# Antibody variants against a helical surface of NOM1

An aspartate flanked by leucines and lysines marks this largely helical site on human nucleolar MIF4G domain-containing protein 1 (NOM1). Both chains of the starting antibody Fv reach it. All structures and outcomes here are computed estimates of the interface and its quality, untested by experiment.

Target sequence: KKHVKGLLNRLSEPNMASISGQLEELYMAHSRKDMNDTLTSALMGACVTASAMPSRLMMEHVLLVSILHHTVGIEVGAHFLEAVVRKFDAIYKYGSEGKECDNLFTVIAHLYNFHVVQSLLIFDILKKLIGTFTEKDIELILLMLKNVGFSLRKDDALSLKELITEAQTKASGAGSEFQDQTRIRFMLETMLALKNND

Starting Fv: VH: QVQLVQSGAEVKKPGSSVKVSCKASGGPFDVHAMHWVRQAPGQGLEWIGQIIPMMLIANYNQKFKGRATITADKSTSTAYMELSSLRSEDTAVYYCARDWLYGNTFDIWGQGTLVTVSS VL: QIQLTQSPSSLSASVGDRVTITCSASQSIHYMYWYQQKPGKAPKAWIYTASELESGVPSRFSGSGSGTDYTLTISSLQPEDFATYYCQQYYARPLTFGGGTKVEIK

A model of the two together, with the target as the first chain:
Amino acid sequence: KKHVKGLLNRLSEPNMASISGQLEELYMAHSRKDMNDTLTSALMGACVTASAMPSRLMMEHVLLVSILHHTVGIEVGAHFLEAVVRKFDAIYKYGSEGKECDNLFTVIAHLYNFHVVQSLLIFDILKKLIGTFTEKDIELILLMLKNVGFSLRKDDALSLKELITEAQTKASGAGSEFQDQTRIRFMLETMLALKNND
Amino acid sequence: QVQLVQSGAEVKKPGSSVKVSCKASGGPFDVHAMHWVRQAPGQGLEWIGQIIPMMLIANYNQKFKGRATITADKSTSTAYMELSSLRSEDTAVYYCARDWLYGNTFDIWGQGTLVTVSS
Amino acid sequence: QIQLTQSPSSLSASVGDRVTITCSASQSIHYMYWYQQKPGKAPKAWIYTASELESGVPSRFSGSGSGTDYTLTISSLQPEDFATYYCQQYYARPLTFGGGTKVEIK
């Protein structure tokens, strides 16, 4: 565990191949379960913090997961995704004063961009957020679209169109519970720009 | 070791309903998608729908919308599929299957539940 | 919905033969998944992400393809390979399977 944390602390784009190679060797020398538990714990500690993580640093950590997912086995991605989803569900339900929720959501976005998970997961999450339609949900929708909107359109334009229709319907029914209608308008504008390839 | 154990075979009359259970053991339940797939005698595989227990999201093949209901009980790690308004062509083996990495392969399957619809 | 057309629907071959099963999607998809099913048993995951073998799958099996056209190949058919093979897409709902290819050993 200490060794894995040390490797992650040094992770960067120039040394990605060296660090992934060392982790692959550790996977050969130890049980898959122990390695998956250790790597996931270390990655969660690095990526899920109260402060916003720099975009490039988070991307590098998730790219490492994608590399190992494809070189070692899909259990790497599956274990990490399980931890991310469990933590996100807990933080979303009970709230958080920091950036943990945003960081977790960004990790999920990168897992999709790096081909660990498919677009269906992203659409299911977005549909849930549109269904509950709180101010926090709108901010999370915008965060996800910022990171994966183009990829979603490329992968499944029909599902994106259906999502936009659902969001428009929900927004037209939104009432006085929102202090600032500007974020709803911006969400709809962002969605329409994605639909129109803007 | 993850296992999916389904409820036993059932014989039903046309117009009735059936509810098949699928209990997961030996691993996590709530974060993975659970799918229902059926196979009529001598026929291929047909996807009925899915549920993600943590998110309480169910998605259905349109062919079964209005007749199929998929639910989950996280406290017992059990998924359910109920099919109403049964017809003779609903005679099939009904499988539950786990999607370990949401949007990937169905890596673990239940043993199957034969539902026979006859008068 | 995405239709998967599997060919052939059945085949008979001798032990040691090379067997190829094809699966064509009605639109481009990212990956194809393959399952093996023996009579009276549940399907087993066999090939994921078009080309990756599940644990325990013999190396004589391989998968390939992209876009709309995918194949499952058995390089040297063995008696235990008697089964029906199904392709499956998980690109779009509803999830769909091919009609199956029954492999019989002569």

The prefixes H: and L: denote the antibody's heavy and light chains, and unprefixed residues belong to NOM1. Numbering is sequential along each chain and follows no antibody scheme. Each mutant is made from, and compared with, the best design so far, called the parent.

## H:Met54Tyr

Tyrosine at this CDR-H2 position is predicted to impair binding. H:Met54 lies against Val85, Arg86 and Asp89, whereas the mutant cannot be placed reliably on the target. A rigid ring may fit poorly where a flexible chain can adapt.

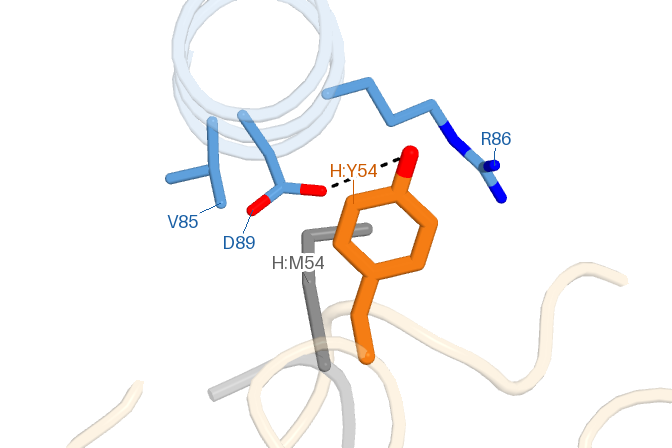
H:Met54Tyr beside Val85, Arg86 and Asp89, with the old side chain gray, the new one orange and target residues blue. Each close-up shows one of several predicted models, with close polar atoms joined by dashes; some don't hold up in repeat predictions, and the text doesn't count them.

## L:Glu52Lys and L:Tyr90Leu

Together these mutations give a large predicted gain and define a new parent. In CDR-L2, L:Glu52 has no stable partner, while L:Lys52 hydrogen-bonds to the His70 backbone. In CDR-L3, L:Tyr90 rests on Leu120, but the smaller leucine only grazes that residue and Gln118. Elsewhere, H:Ile57 meets Lys128 and H:Asn59 forms a hydrogen bond with Asp124. The contributions of the two mutations cannot be separated.

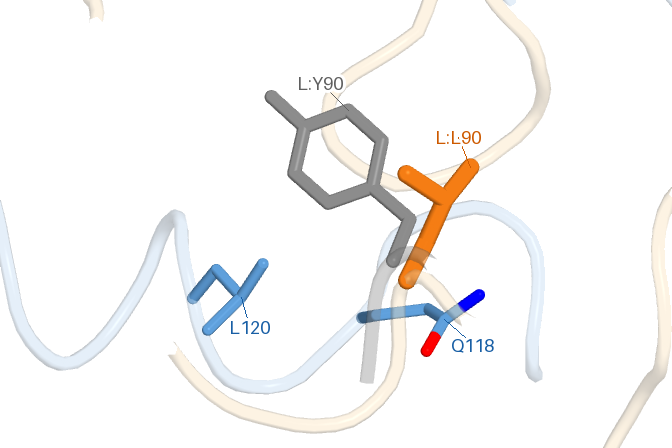
L:Tyr90Leu with Gln118 and Leu120.

## H:Gln50Asn

Shortening this CDR-H2 amide leaves the ranking essentially unchanged, and the parent is kept. Both side chains make only marginal contact with Asp124. Other contacts are exchanged without evident benefit: H:Met55 moves from Ile125 to Phe88, the H:Ala58 backbone bonds to Lys127, and H:Val31 leaves Glu82.

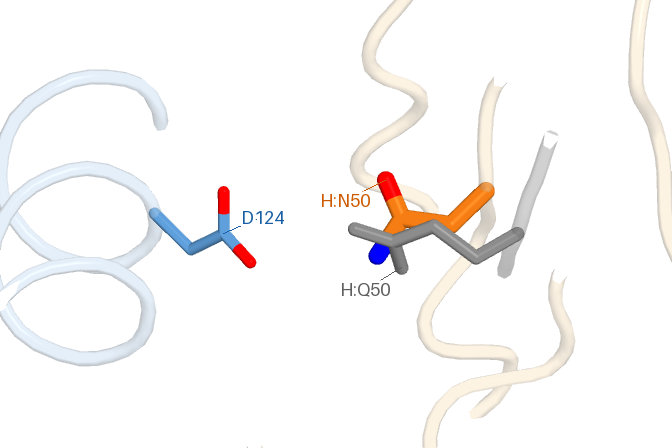
H:Gln50Asn next to Asp124.

## H:Leu56Asp

This mutant outperforms the parent in silico and replaces it. Neither residue at this CDR-H2 position holds a lasting target contact, and the bond from L:Lys52 to His70 disappears, so the contacts do not explain the gain. A carboxylate may simply suit the neighborhood of Lys128 better than an unengaged hydrophobic group.

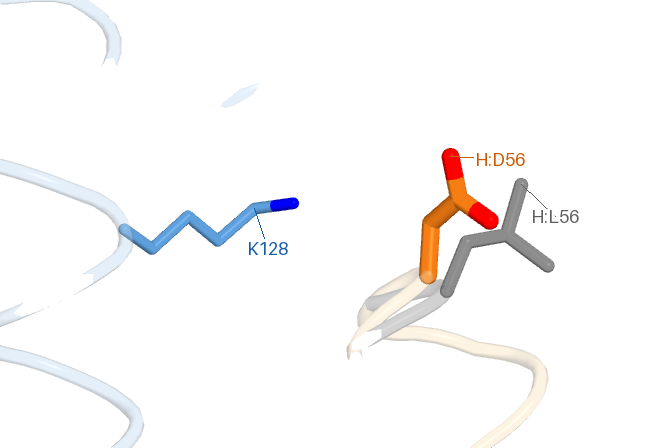
H:Leu56Asp shown with Lys128.

## L:Leu90His

Histidine ranks lower, so leucine stays. Either residue just brushes Gln118 and Leu120, and the differences arise elsewhere. L:Lys52 regains His70 and H:Leu101 shifts from Ala78 to Val85, but H:Asn59 loses its bond to Asp124 and L:Tyr91 no longer lies against Asp155. The polar ring may unsettle the surrounding loops.

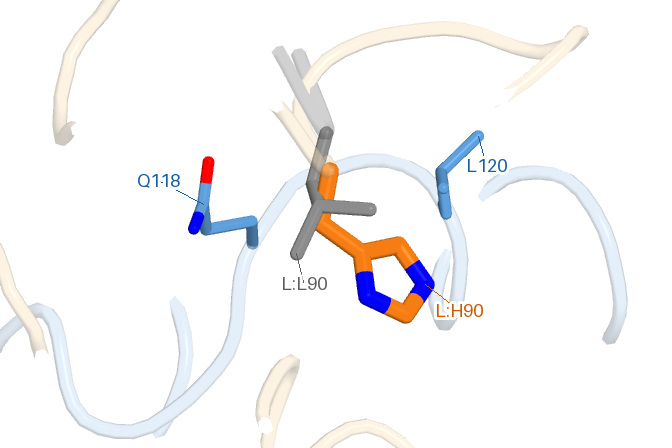
L:Leu90His with Gln118 and Leu120.

## H:Trp100Gln

This CDR-H3 mutation is predicted to be roughly neutral and is not retained. Tryptophan covers Ile74, Glu75 and Ala78, of which glutamine keeps only Ala78. H:Tyr102 also gives up Leu120 and Asp124 for Leu81. The large aromatic surface at H:100 thus appears dispensable.

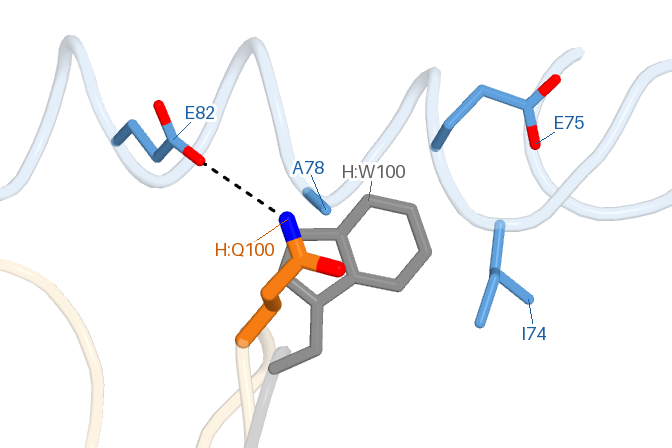
H:Trp100Gln with Ile74, Glu75, Ala78 and Glu82.

## H:Trp100Lys

Lysine also ranks about level with the parent, which keeps its tryptophan. H:Lys100 preserves the Ala78 contact and forms a salt bridge with Glu75, while L:Tyr31 and L:Lys52 bond to His70. However, H:Leu101 trades Ala78 for Glu82, and H:Tyr102 loses its packing against Asp124. These rearrangements may offset the new charge pair.

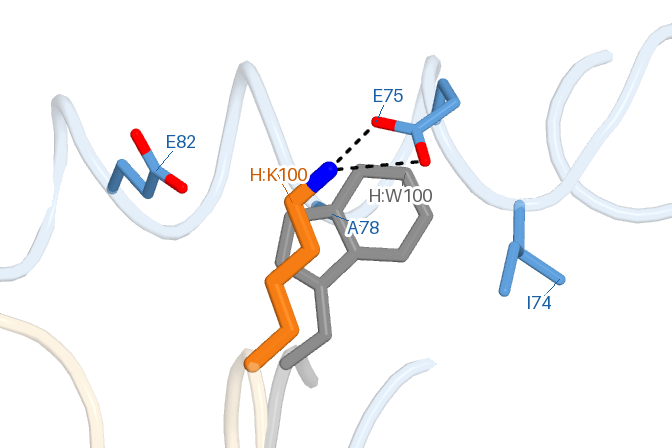
H:Trp100Lys with Ile74, Glu75, Ala78 and Glu82.

## H:Trp100Arg

Arginine is predicted to improve binding and is carried forward. Like lysine, it gives up tryptophan's contact with Ile74, keeps Ala78 and pairs with Glu75. The L:Lys52 bond to the His70 backbone again returns, but this time no contacts are lost elsewhere. Since lysine brings no gain, charge alone seems insufficient. The longer reach and flat guanidinium group of arginine may engage the acid without displacing the rest of the loop.

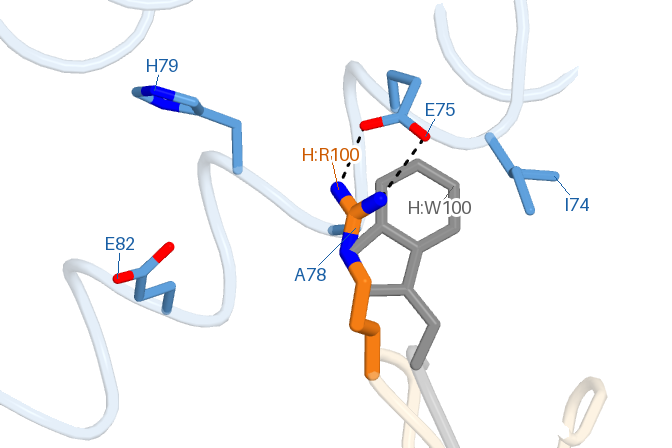
H:Trp100Arg with Ile74, Glu75, Ala78, His79 and Glu82.

## H:Gln50His and L:Lys52Asp

The pair makes no appreciable difference in silico, and neither mutation is adopted. Where glutamine only skirts Asp124, H:His50 hydrogen-bonds to it and leans on Leu120. Meanwhile, L:Asp52 lacks the lysine's bond to His70, and L:Arg93 loses its salt bridge to Asp124. Gains and losses plausibly cancel, with the target aspartate exchanging one partner for another.

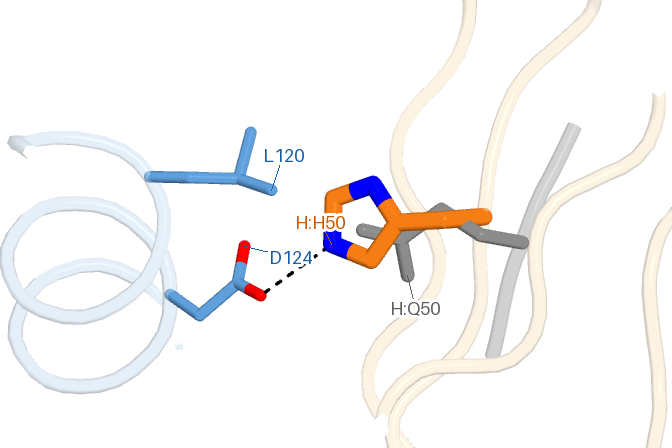
H:Gln50His beside Leu120 and Asp124.

## H:Gln50Arg and H:Met54Ile

This double mutant ranks alongside the parent and does not replace it. H:Arg50 turns a marginal contact with Asp124 into a salt bridge and also reaches Leu120. The shorter, branched H:Ile54 retains Arg86 and Asp89 but misses Val85. The antibody shifts on the target, and both H:Arg100 and H:Leu101 leave Ala78, which may counter any benefit from the added bridge.

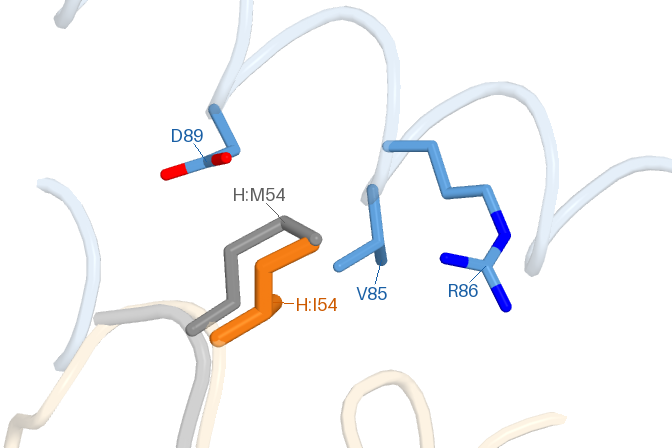
H:Met54Ile with Val85, Arg86 and Asp89.

## H:Ile57Asp and H:Gly103Leu

A predicted gain makes this mutant the parent. In CDR-H2, H:Ile57 lies against Asp124 and Lys128, whereas H:Asp57 forms a salt bridge with Lys127. In CDR-H3, H:Gly103 offers a backbone hydrogen bond to Gln118, and leucine instead settles onto Gly77, Ala78 and Leu81. Glycine and alanine leave room on a helix face for an incoming aliphatic side chain. H:Leu101 moves along that helix, from Ile74 and Ala78 to Glu82 and Val85. Both mutations look chemically apt, and either or both may account for the result.

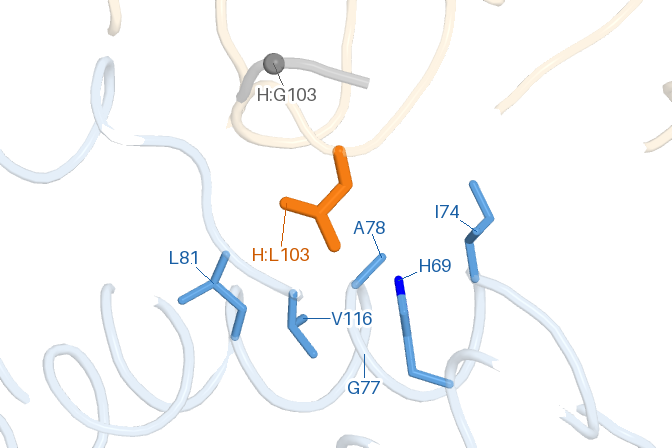
H:Gly103Leu, with the old binder overlaid on the new pose, among His69, Ile74, Gly77, Ala78, Leu81 and Val116.

## H:Met54Tyr and L:Ala92Met

The predicted loss is large, and both mutations are discarded. In the parent, H:Met54 contacts Arg86 and Asp89 and bonds through its backbone to Lys128, while L:Ala92 in CDR-L3 lightly touches Leu120 and Asp156. The mutant has no dependable modelled arrangement to compare. Tyrosine is suspect because it also underperforms alone in the starting design, but the bulkier L:Met92 may contribute.

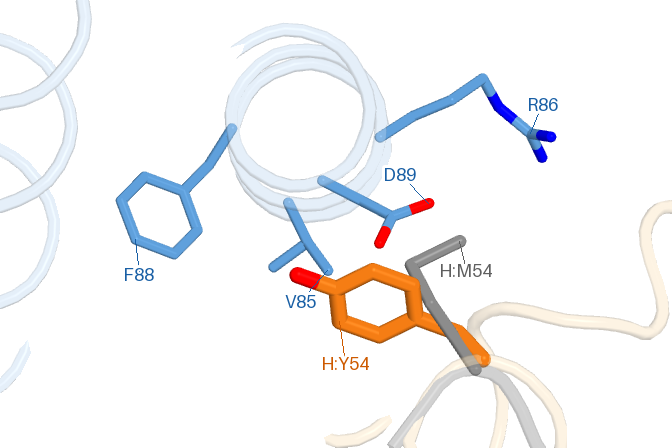
H:Met54Tyr with Val85, Arg86, Phe88 and Asp89.

## H:Gln50Arg

Made alone in the current parent, this mutation underperforms in silico and is dropped. Arginine again replaces a glancing contact with a salt bridge to Asp124. However, H:Asn59 loses its hydrogen bond to the same residue, the bridge between H:Asp57 and Lys127 breaks, and H:Val31 leaves Arg86. The disturbed network probably matters more than the new charge pair.

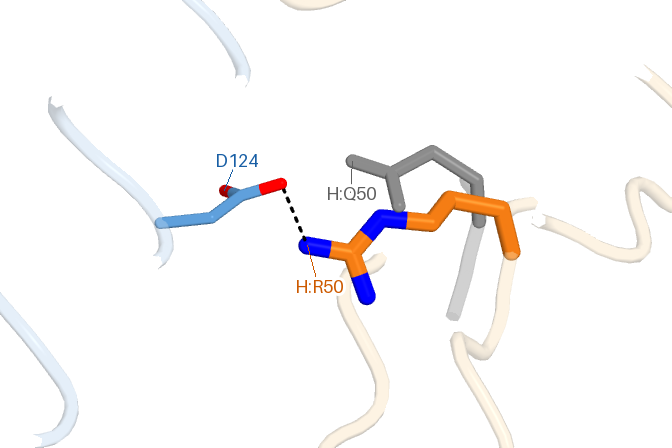
H:Gln50Arg next to Asp124.

## H:Asp57Trp

Tryptophan ranks lower, leaving the parent in place. Its ring spreads over Phe88, Asp124, Ile125 and Lys128, but the aspartate's salt bridge with Lys127 is gone. H:Met55 relocates toward Val85, Phe88 and Asp89, and H:Asn59 again releases Asp124. Broader packing apparently fails to compensate for these polar interactions.

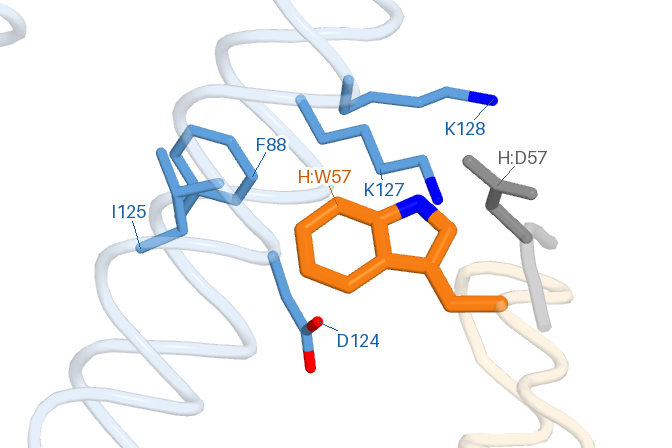
H:Asp57Trp with Phe88, Asp124, Ile125, Lys127 and Lys128.

## The resulting design

The best design carries H:Leu56Asp, H:Ile57Asp, H:Trp100Arg, H:Gly103Leu, L:Glu52Lys and L:Tyr90Leu. It ranks far higher than the start, and its interface is predicted with confidence.

Final Fv: VH: QVQLVQSGAEVKKPGSSVKVSCKASGGPFDVHAMHWVRQAPGQGLEWIGQIIPMMDDANYNQKFKGRATITADKSTSTAYMELSSLRSEDTAVYYCARDRLYLNTFDIWGQGTLVTVSS VL: QIQLTQSPSSLSASVGDRVTITCSASQSIHYMYWYQQKPGKAPKAWIYTASKLESGVPSRFSGSGSGTDYTLTISSLQPEDFATYYCQQLYARPLTFGGGTKVEIK

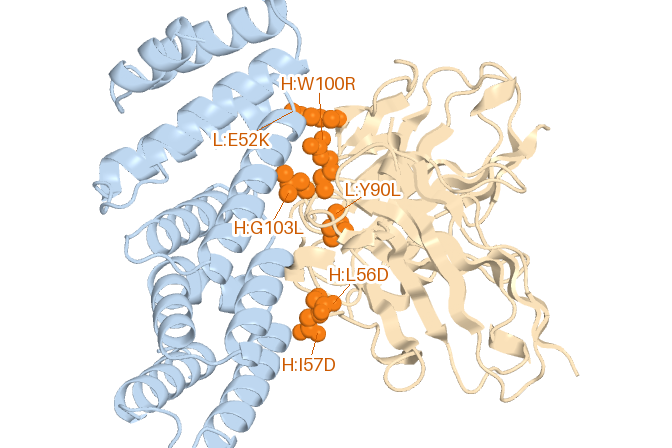
The final complex, with NOM1 pale blue, the antibody pale orange and side chains that differ from the start as orange spheres.

## What the predictions favor

Along the helix from Ile74 to Asp89, the predictions favor aliphatic packing bordered by complementary charges. H:Arg100 pairs with Glu75 and Glu82 in the final model, and H:Asp30 with Arg86. Between them, H:Leu101 and H:Leu103 cover Gly77, Ala78, Leu81 and Val85, while the flexible H:Met54 lies over Arg86 and Asp89.

Around Asp124, they favor an intact polar network, with hydrogen bonds from H:Asn59 and H:Tyr102 and a salt bridge from L:Arg93. Every mutant seen to lose the H:Asn59 bond ranks lower, although each has other changes too. Nearby, aspartate is preferred at H:57, facing Lys127, and at H:56, which has no steady partner. Lysine at L:52 and leucine at L:90 are favored as a pair, and L:Tyr33 and L:Tyr91 supply hydrogen bonds to Gln118 and Asp155.

The predictions argue against tyrosine at H:54, tryptophan at H:57, histidine at L:90 and, in the final background, arginine at H:50. An added salt bridge or a wider contact surface is best judged together with the interactions it displaces.